Substitutions in a nanobody designed against a DUF4325 domain

The target was a bacterial DUF4325 domain-containing protein.

Target sequence: MTVYNFAEKFCKAPGPRTENIGPCSGEKFRVEVLEKWFEAGDPIEIDVSDTVLNFGPSFLSEAFGKIAIKFGEKRFYEIIHVSDKGNRNKKLKELIIKHVTIALSKSK

Starting nanobody, numbered sequentially along the chain: DVQLVESGGGLVQPGGSLRLSCAASESAFKGRIMAWYRQGPGEQRELVAVINPQGDVFYADSVKGRFTISRDNAKNMVYLLMSNLRPEDTAVYYCNRNLKGPWGQGTQVTVSS

Predicted complex (target, then binder):
Amino acid sequence: MTVYNFAEKFCKAPGPRTENIGPCSGEKFRVEVLEKWFEAGDPIEIDVSDTVLNFGPSFLSEAFGKIAIKFGEKRFYEIIHVSDKGNRNKKLKELIIKHVTIALSKSK
Amino acid sequence: DVQLVESGGGLVQPGGSLRLSCAASESAFKGRIMAWYRQGPGEQRELVAVINPQGDVFYADSVKGRFTISRDNAKNMVYLLMSNLRPEDTAVYYCNRNLKGPWGQGTQVTVSS
Repeated sequence: MTVYNFAEKFCKAPGPRTENIGPCSGEKFRVEVLEKWFEAGDPIEIDVSDTVLNFGPSFLSEAFGKIAIKFGEKRFYEIIHVSDKGNRNKKLKELIIKHVTIALSKSK
Repeated sequence: DVQLVESGGGLVQPGGSLRLSCAASESAFKGRIMAWYRQGPGEQRELVAVINPQGDVFYADSVKGRFTISRDNAKNMVYLLMSNLRPEDTAVYYCNRNLKGPWGQGTQVTVSS
């Protein structure tokens, strides 16, 4: 499983919901990173150990919530994994579950 | 085809413990998020705990540190171990596969002295 270091490969910190609001957006992460991994069908292990800020609800909803709606709950958890290293990754696991659960409960 | 049956509720004193069970059909359970909700008297149904297929969990702030969700893939069972119960935990507890319904009958938990 490929390890994707968020700080090294994307941005040192997560940004806003969409790129027109500001850089490093949940939209950019979804479109440029997550969708490509889902289309290839390859699992990814996200590692946020080196990030400098916490992930906000707008980023999480736009990136992880929308990808879960597009590809489905079962596919989402087959592809998306988070590292077991450290407190930042532990917190991200909790936030992803929360926001994906909310997104799927509102979709048809 | 989707069958979800909650059990394990009852009357308990404050500070007590209960373990709720949710029996699911394989089609409802395999590869899916499983969650517990609750609805108190005159209240809306609220999310209590979630477990994903990878075993990662989320808890509502009101229960974090007191409740533990778990799953048994061999038995298609989801559990909610409730500890240090408070009167505010009094509710009908529901298990759900996809977080929208349909809802079962639930299991009543009453915390009273």

Every structure and every effect on binding described here was a computational prediction, not a measurement.

1. The predicted effect of Pro53→Ser on binding was negative. In the binder's CDR2, Pro53 had rested against Tyr77, on a target helix. The variant could not be placed with confidence, but serine plausibly lost both the nonpolar ring that suits an aromatic neighbor and the restraint that proline puts on a loop. The starting design remained the incumbent, the best design so far.

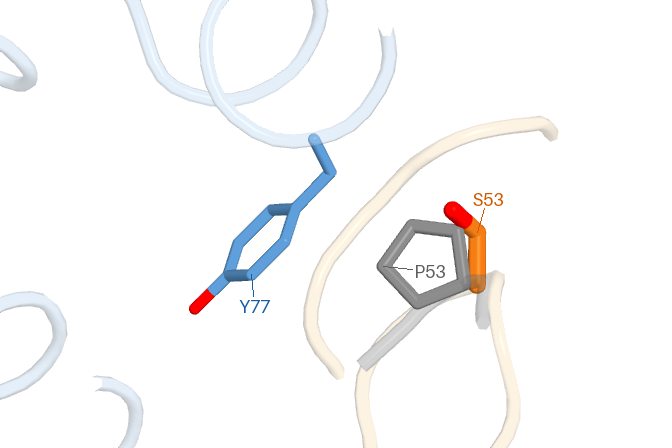
Pro53→Ser beside target Tyr77, with the variant laid onto the earlier pose, the old side chain gray, the new one orange and target residues blue. In every panel, a dashed line is a polar contact in that particular model; only those that persist from model to model count as bonds in the text.

2. The variant with Arg32→Lys and Arg97→Gly was predicted to bind about as well as the incumbent. Arg32, in CDR1, had packed against target Glu73 and formed a salt bridge with it, while Arg97, in CDR3, had only grazed that residue. Lysine preserved the charge and glycine removed little contact, which may explain the tie, although no reliable pose emerged. Neither substitution was kept.

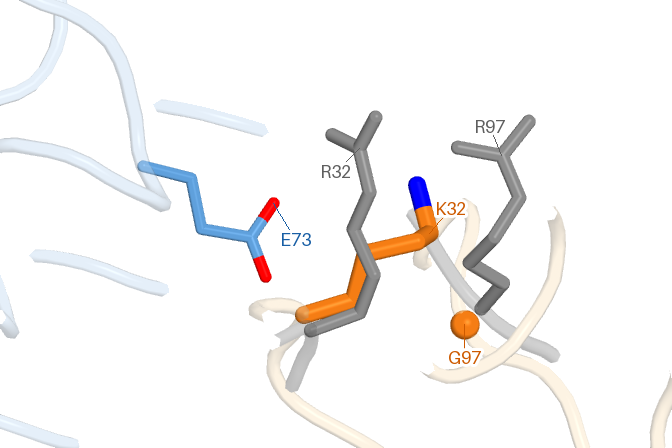
Arg32→Lys and Arg97→Gly with target Glu73.

3. The computed verdict on Ile33→Ala was greatly improved binding. This CDR1 residue kept its backbone hydrogen bond to target Glu73 and its packing against Tyr77, giving up only its packing against Glu73. Since a smaller side chain did better, the branched isoleucine had probably crowded the target helix. The variant became the incumbent.

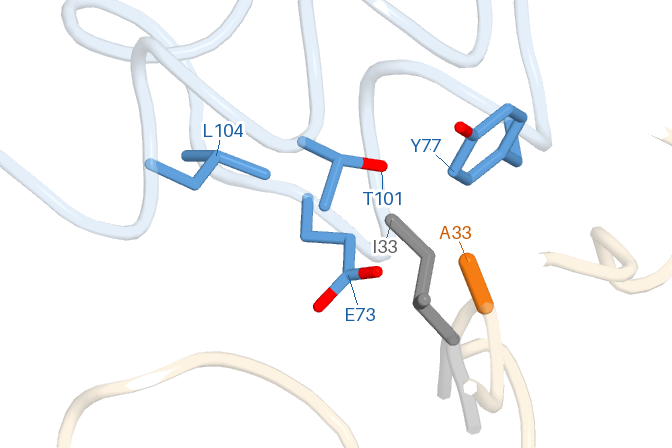
Ile33→Ala with target Glu73, Tyr77, Thr101 and Leu104.

4. With Arg32→Trp and Asp56→Gln, the binder likely ranked far below the incumbent, and the pair was discarded. Asp56, in CDR2, had lain against target Lys93 and Ile97 and formed a salt bridge with the lysine. No dependable pose was found. Neutral residues could preserve neither that bridge nor the one from Arg32 to target Glu73, but the loss could not be assigned to either position, and tryptophan's bulk may also have mattered.

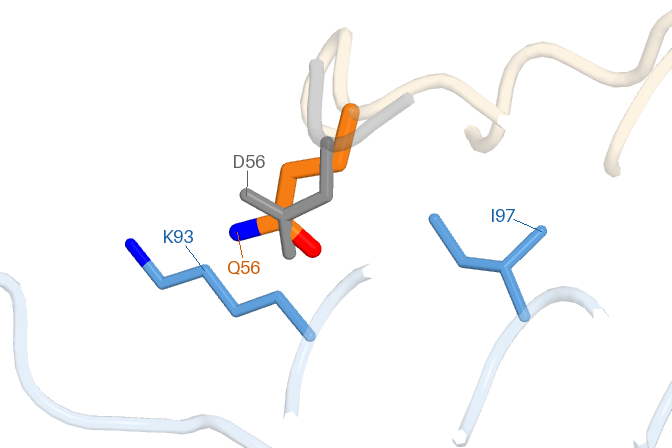
Asp56→Gln with target Lys93 and Ile97.

5. Binding was evaluated for Pro53→Ser with Arg97→Lys, which hurt it severely in the model. Lys97 formed a salt bridge with target Glu73, where arginine had held no steady contact, and binder Leu47 reached target Thr101. However, Ser53 only brushed target Tyr77. Ala33 also lost its packing on target Tyr77, Asp56 its packing on target Ile97, and Lys100 its hydrogen bond to the backbone of target Ser107. Together with step 1, this suggested that proline helped seat the binder. The incumbent stood.

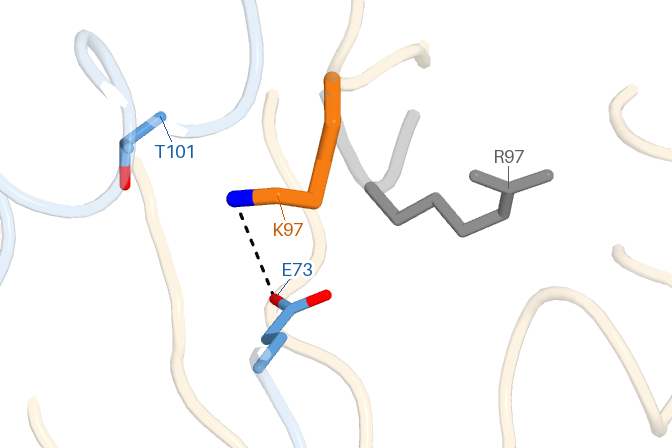
Arg97→Lys with target Glu73 and Thr101.

6. The computed effect of Gln54→Lys with Asp56→Lys was strongly negative. Gln54, in CDR2, had hydrogen-bonded to the backbone of target Tyr77 and Ile80 and packed against His81 on a strand. The variant's pose was uncertain, but lysine lacks the amide that can both donate and accept such bonds, and at position 56 it would have set a positive charge near target Lys93. Both substitutions were dropped.

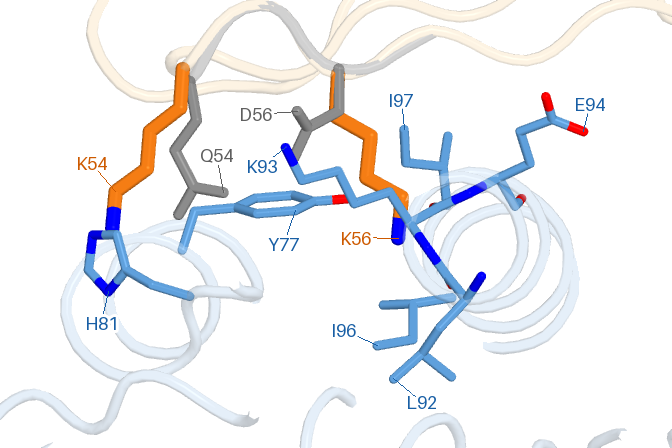
Gln54→Lys and Asp56→Lys, laid onto the earlier pose, with target residues including Tyr77, His81, Lys93 and Ile97.

7. The variant with Ala33→Tyr and Phe58→Glu was expected to bind much worse and was set aside. Phe58, in CDR2, had packed against target Ile97 and Lys98. With no trustworthy pose, two explanations remained open: tyrosine may have overfilled the space beside target Glu73 and Tyr77, and glutamate may have been a poor replacement for a broad nonpolar ring.

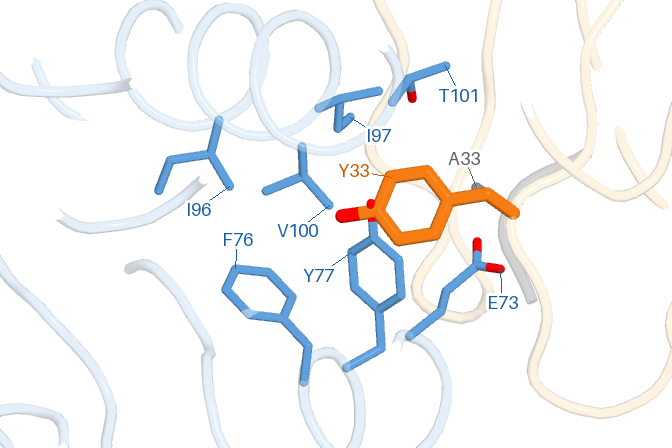
Ala33→Tyr, laid onto the earlier pose, with target residues including Glu73, Tyr77, Ile97 and Thr101.

8. The predicted verdict on Ala33→Arg with Gln54→Val was sharply reduced binding, again without a secure pose. Arginine might have paired with target Glu73, but it put a long side chain where alanine had outperformed isoleucine. Valine's side chain could not reproduce the hydrogen bonds from Gln54 to the target backbone. Either could have been responsible, and neither was retained.

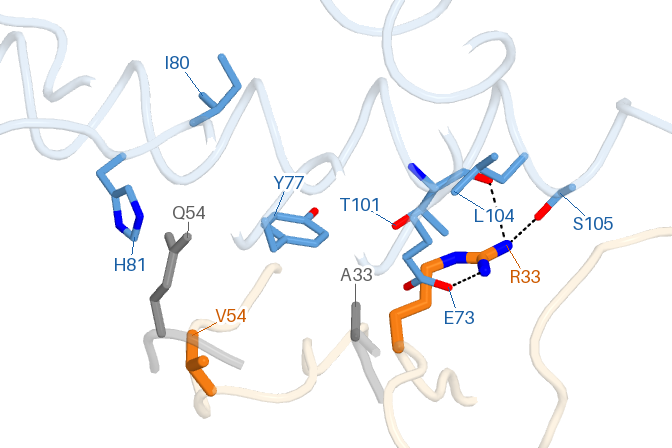
Ala33→Arg and Gln54→Val with target residues including Glu73, Tyr77, Ile80 and His81.

9. With Pro53→Arg and Leu99→Ile, the binder likely fell well below the incumbent, which stayed in place. Leu99, in CDR3, had packed against target Ser105 and made a backbone hydrogen bond to it. The variant's placement was unresolved. Losing the proline next to target Tyr77 was a plausible cause, as in steps 1 and 5, though a contribution from isoleucine could not be excluded.

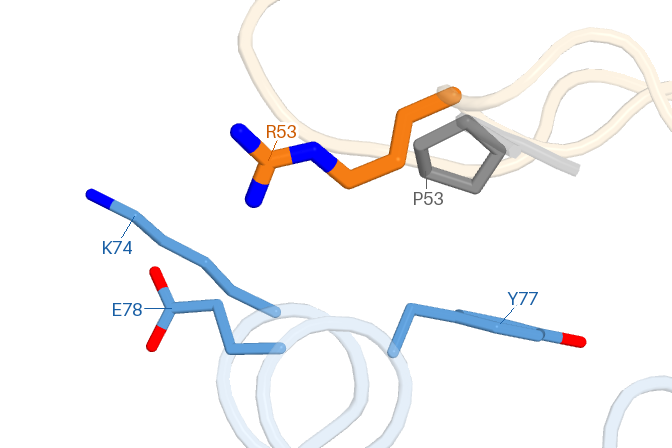
Pro53→Arg with target Lys74, Tyr77 and Glu78.

10. Binding was modelled for Asp56→Glu with Lys100→His, which weakened it. Glu56 kept the salt bridge to target Lys93, but the longer acid lost its packing on Ile97 and came near target Asp84, where like charges may have repelled. In CDR3, His100 retained lysine's hydrogen bonds to the backbone of target Leu104 and Ser107 and gave up a further one to Ser107. It added packing and a hydrogen bond at Ser105. The pair was not kept.

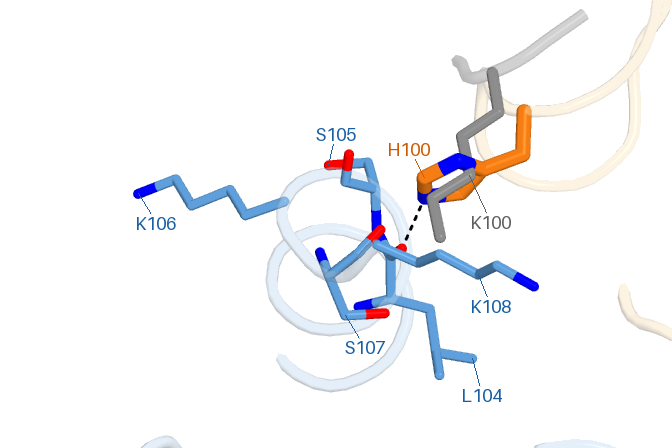
Lys100→His with target Leu104 through Lys108.

11. The predicted effect of Val50→Leu was positive. Valine, in CDR2, had touched target Ile97, whereas leucine also reached Thr101, one helical turn away. The extra carbon apparently covered this largely nonpolar patch more fully, even though binder Phe58 lost its own contact with target Ile97. The variant became the incumbent.

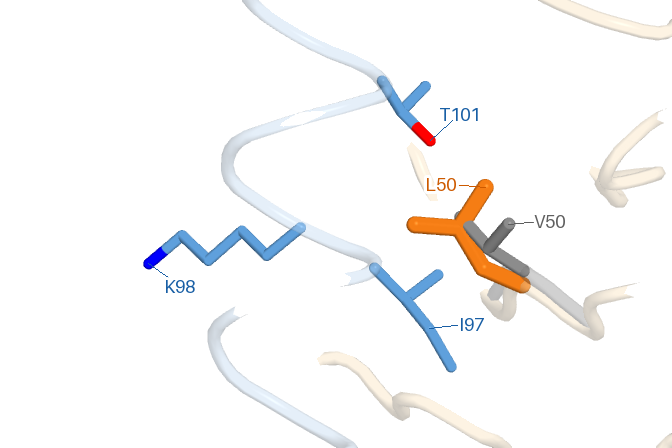
Val50→Leu with target Ile97, Lys98 and Thr101.

12. The variant with Leu50→Trp and Asn98→Leu was predicted to bind far worse, and it adopted a different pose. Trp50 packed against and hydrogen-bonded to target Glu73 instead of covering Ile97 and Thr101. In CDR3, Asn98 had only skimmed target Ser105, whereas Leu98 lay against target Tyr77 and Ile97. An oversized tryptophan or the new hydrophobic leucine could have driven the shift. The incumbent was unchanged.

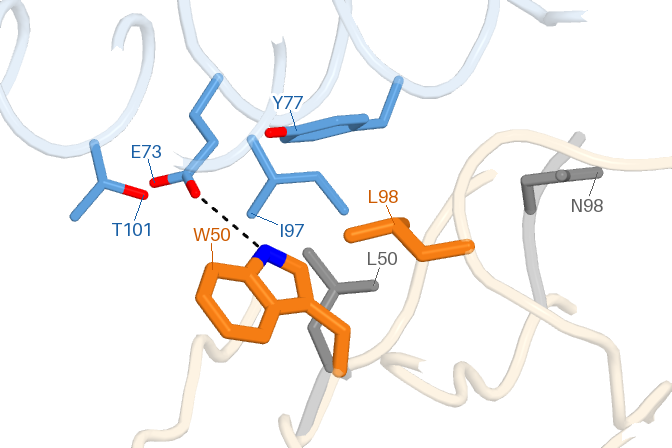
Leu50→Trp and Asn98→Leu with target Glu73, Tyr77, Ile97 and Thr101, the old binder laid onto the new pose.

13. The computed verdict on Phe58→Gln was greatly reduced binding. The ring had packed against target Lys98, while glutamine lay against Glu94 instead. An aromatic face suits both lysine's hydrocarbon stem and its charge, and losing that pairing was the likely cost, consistent with step 7. Phenylalanine stayed.

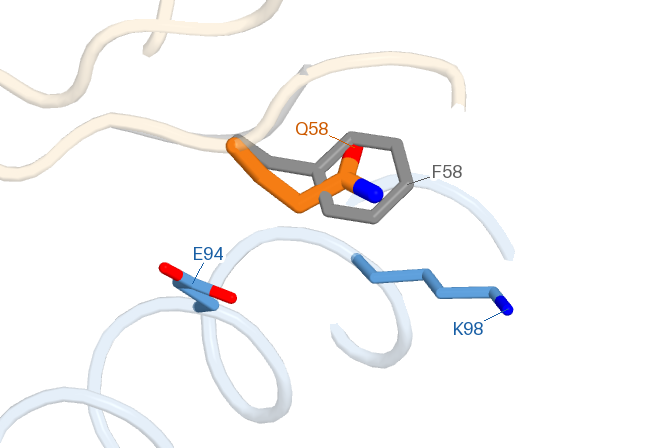
Phe58→Gln with target Glu94 and Lys98.

14. With Val57→Thr and Leu99→Asn, the binder likely ranked above the incumbent. In CDR2, threonine made the same marginal contact with target Glu94 and Ile97 as valine had. Asn99 hardly met target Ser105, losing leucine's packing and backbone hydrogen bond. The contacts did not explain the gain, and both substitutions were carried forward.

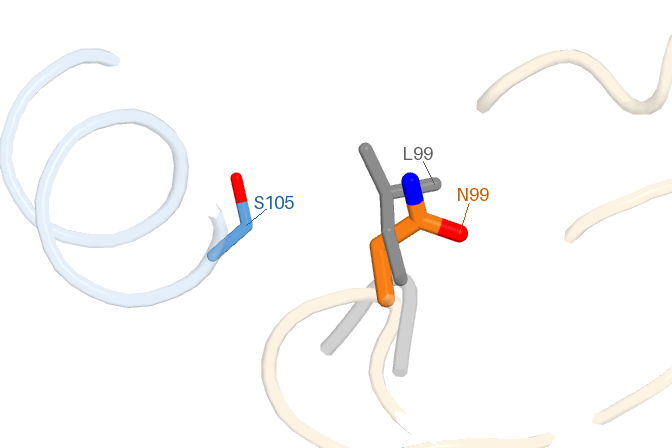
Leu99→Asn with target Ser105.

15. Binding was computed for Arg32→Tyr with Gly101→Glu, which helped it. Tyr32 gave up the salt bridge to target Glu73 but packed against both Glu73 and Lys74, perhaps because a ring lies well along their side chains and brings no positive charge near the lysine. Binder position 101, in CDR3, had no steady contact before or after. Tyrosine was therefore the more plausible cause, though it was not tested alone. Both were kept.

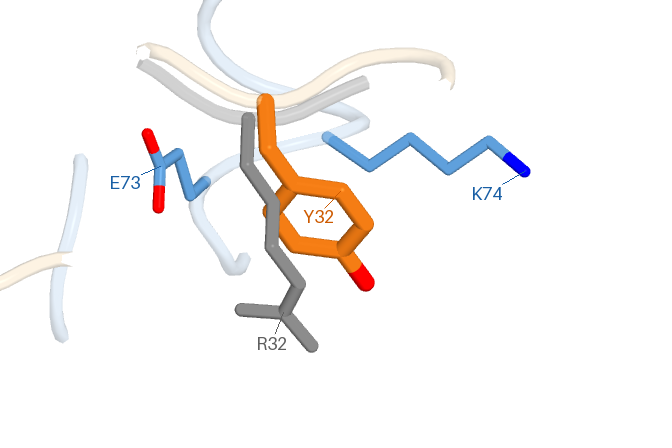
Arg32→Tyr with target Glu73 and Lys74.

16. The predicted effect of Leu50→Met with Asn52→Val was strongly negative. Met50 still covered target Ile97 and Thr101, and Val52, in CDR2, still touched target Tyr77 and Ile97. Elsewhere, binder Gln54 gained packing on target Tyr77, and Phe58 on target Ile97. However, Gln54 lost a hydrogen bond to target His81, and binder Asn98 lost its hydrogen bond to target Glu73 and its packing on Leu104. A shift in seating may thus have cost polar contacts. Neither substitution was adopted.

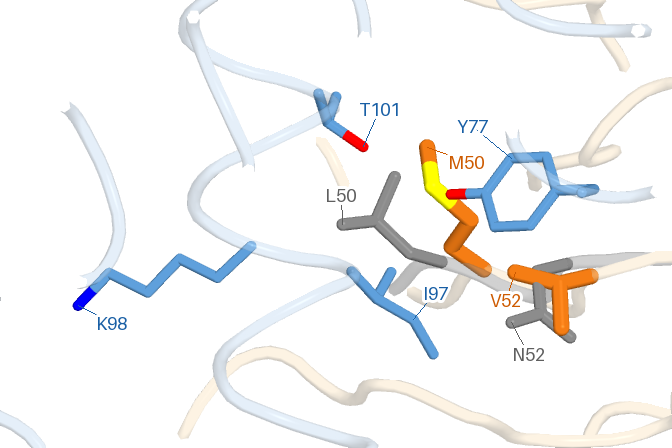
Leu50→Met and Asn52→Val with target Tyr77, Ile97, Lys98 and Thr101.

The best design overall came from step 15 and carried Arg32→Tyr, Ile33→Ala, Val50→Leu, Val57→Thr, Leu99→Asn and Gly101→Glu. It was predicted to bind far better than the starting design, with a confidently modelled interface.

Final sequence: DVQLVESGGGLVQPGGSLRLSCAASESAFKGYAMAWYRQGPGEQRELVALINPQGDTFYADSVKGRFTISRDNAKNMVYLLMSNLRPEDTAVYYCNRNNKEPWGQGTQVTVSS

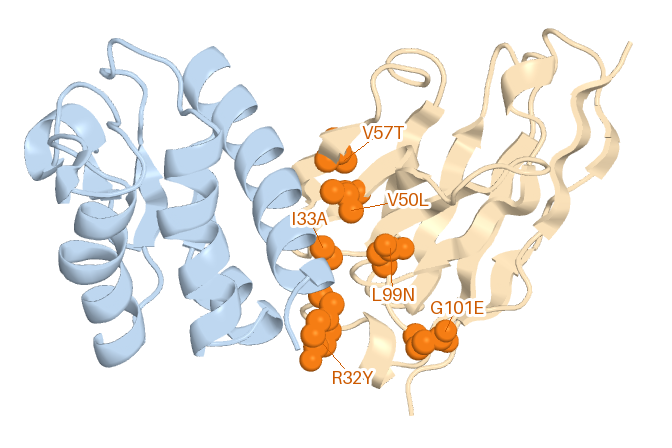
The final complex, with the target pale blue, the binder pale orange and the side chains that differ from the start as orange spheres.

The predictions favored a binder fitted closely to the target's helices. Single substitutions gave the clearest guidance: a small residue at binder position 33 and proline at 53 against target Tyr77, leucine at 50 across target Ile97 and Thr101, and an aromatic ring at 58 against target Lys98.

Less certain, because they were changed only in pairs, were Tyr32 over target Glu73 and Lys74, Asn52 against Tyr77 and Ile97, Gln54 bonded to His81 and the nearby target backbone, and the short acid Asp56 paired with Lys93. In CDR3, binder Asn98 bonded to target Glu73, and Lys100 to the backbone of target Leu104 and Ser107.

The predictions argued against bulk at binder position 33 and against replacing Pro53 or Phe58 with polar residues. More tentatively, they disfavored tryptophan at 50, loss of the amides at 52, 54 and 98, and a lengthened, neutral or positive side chain at 56.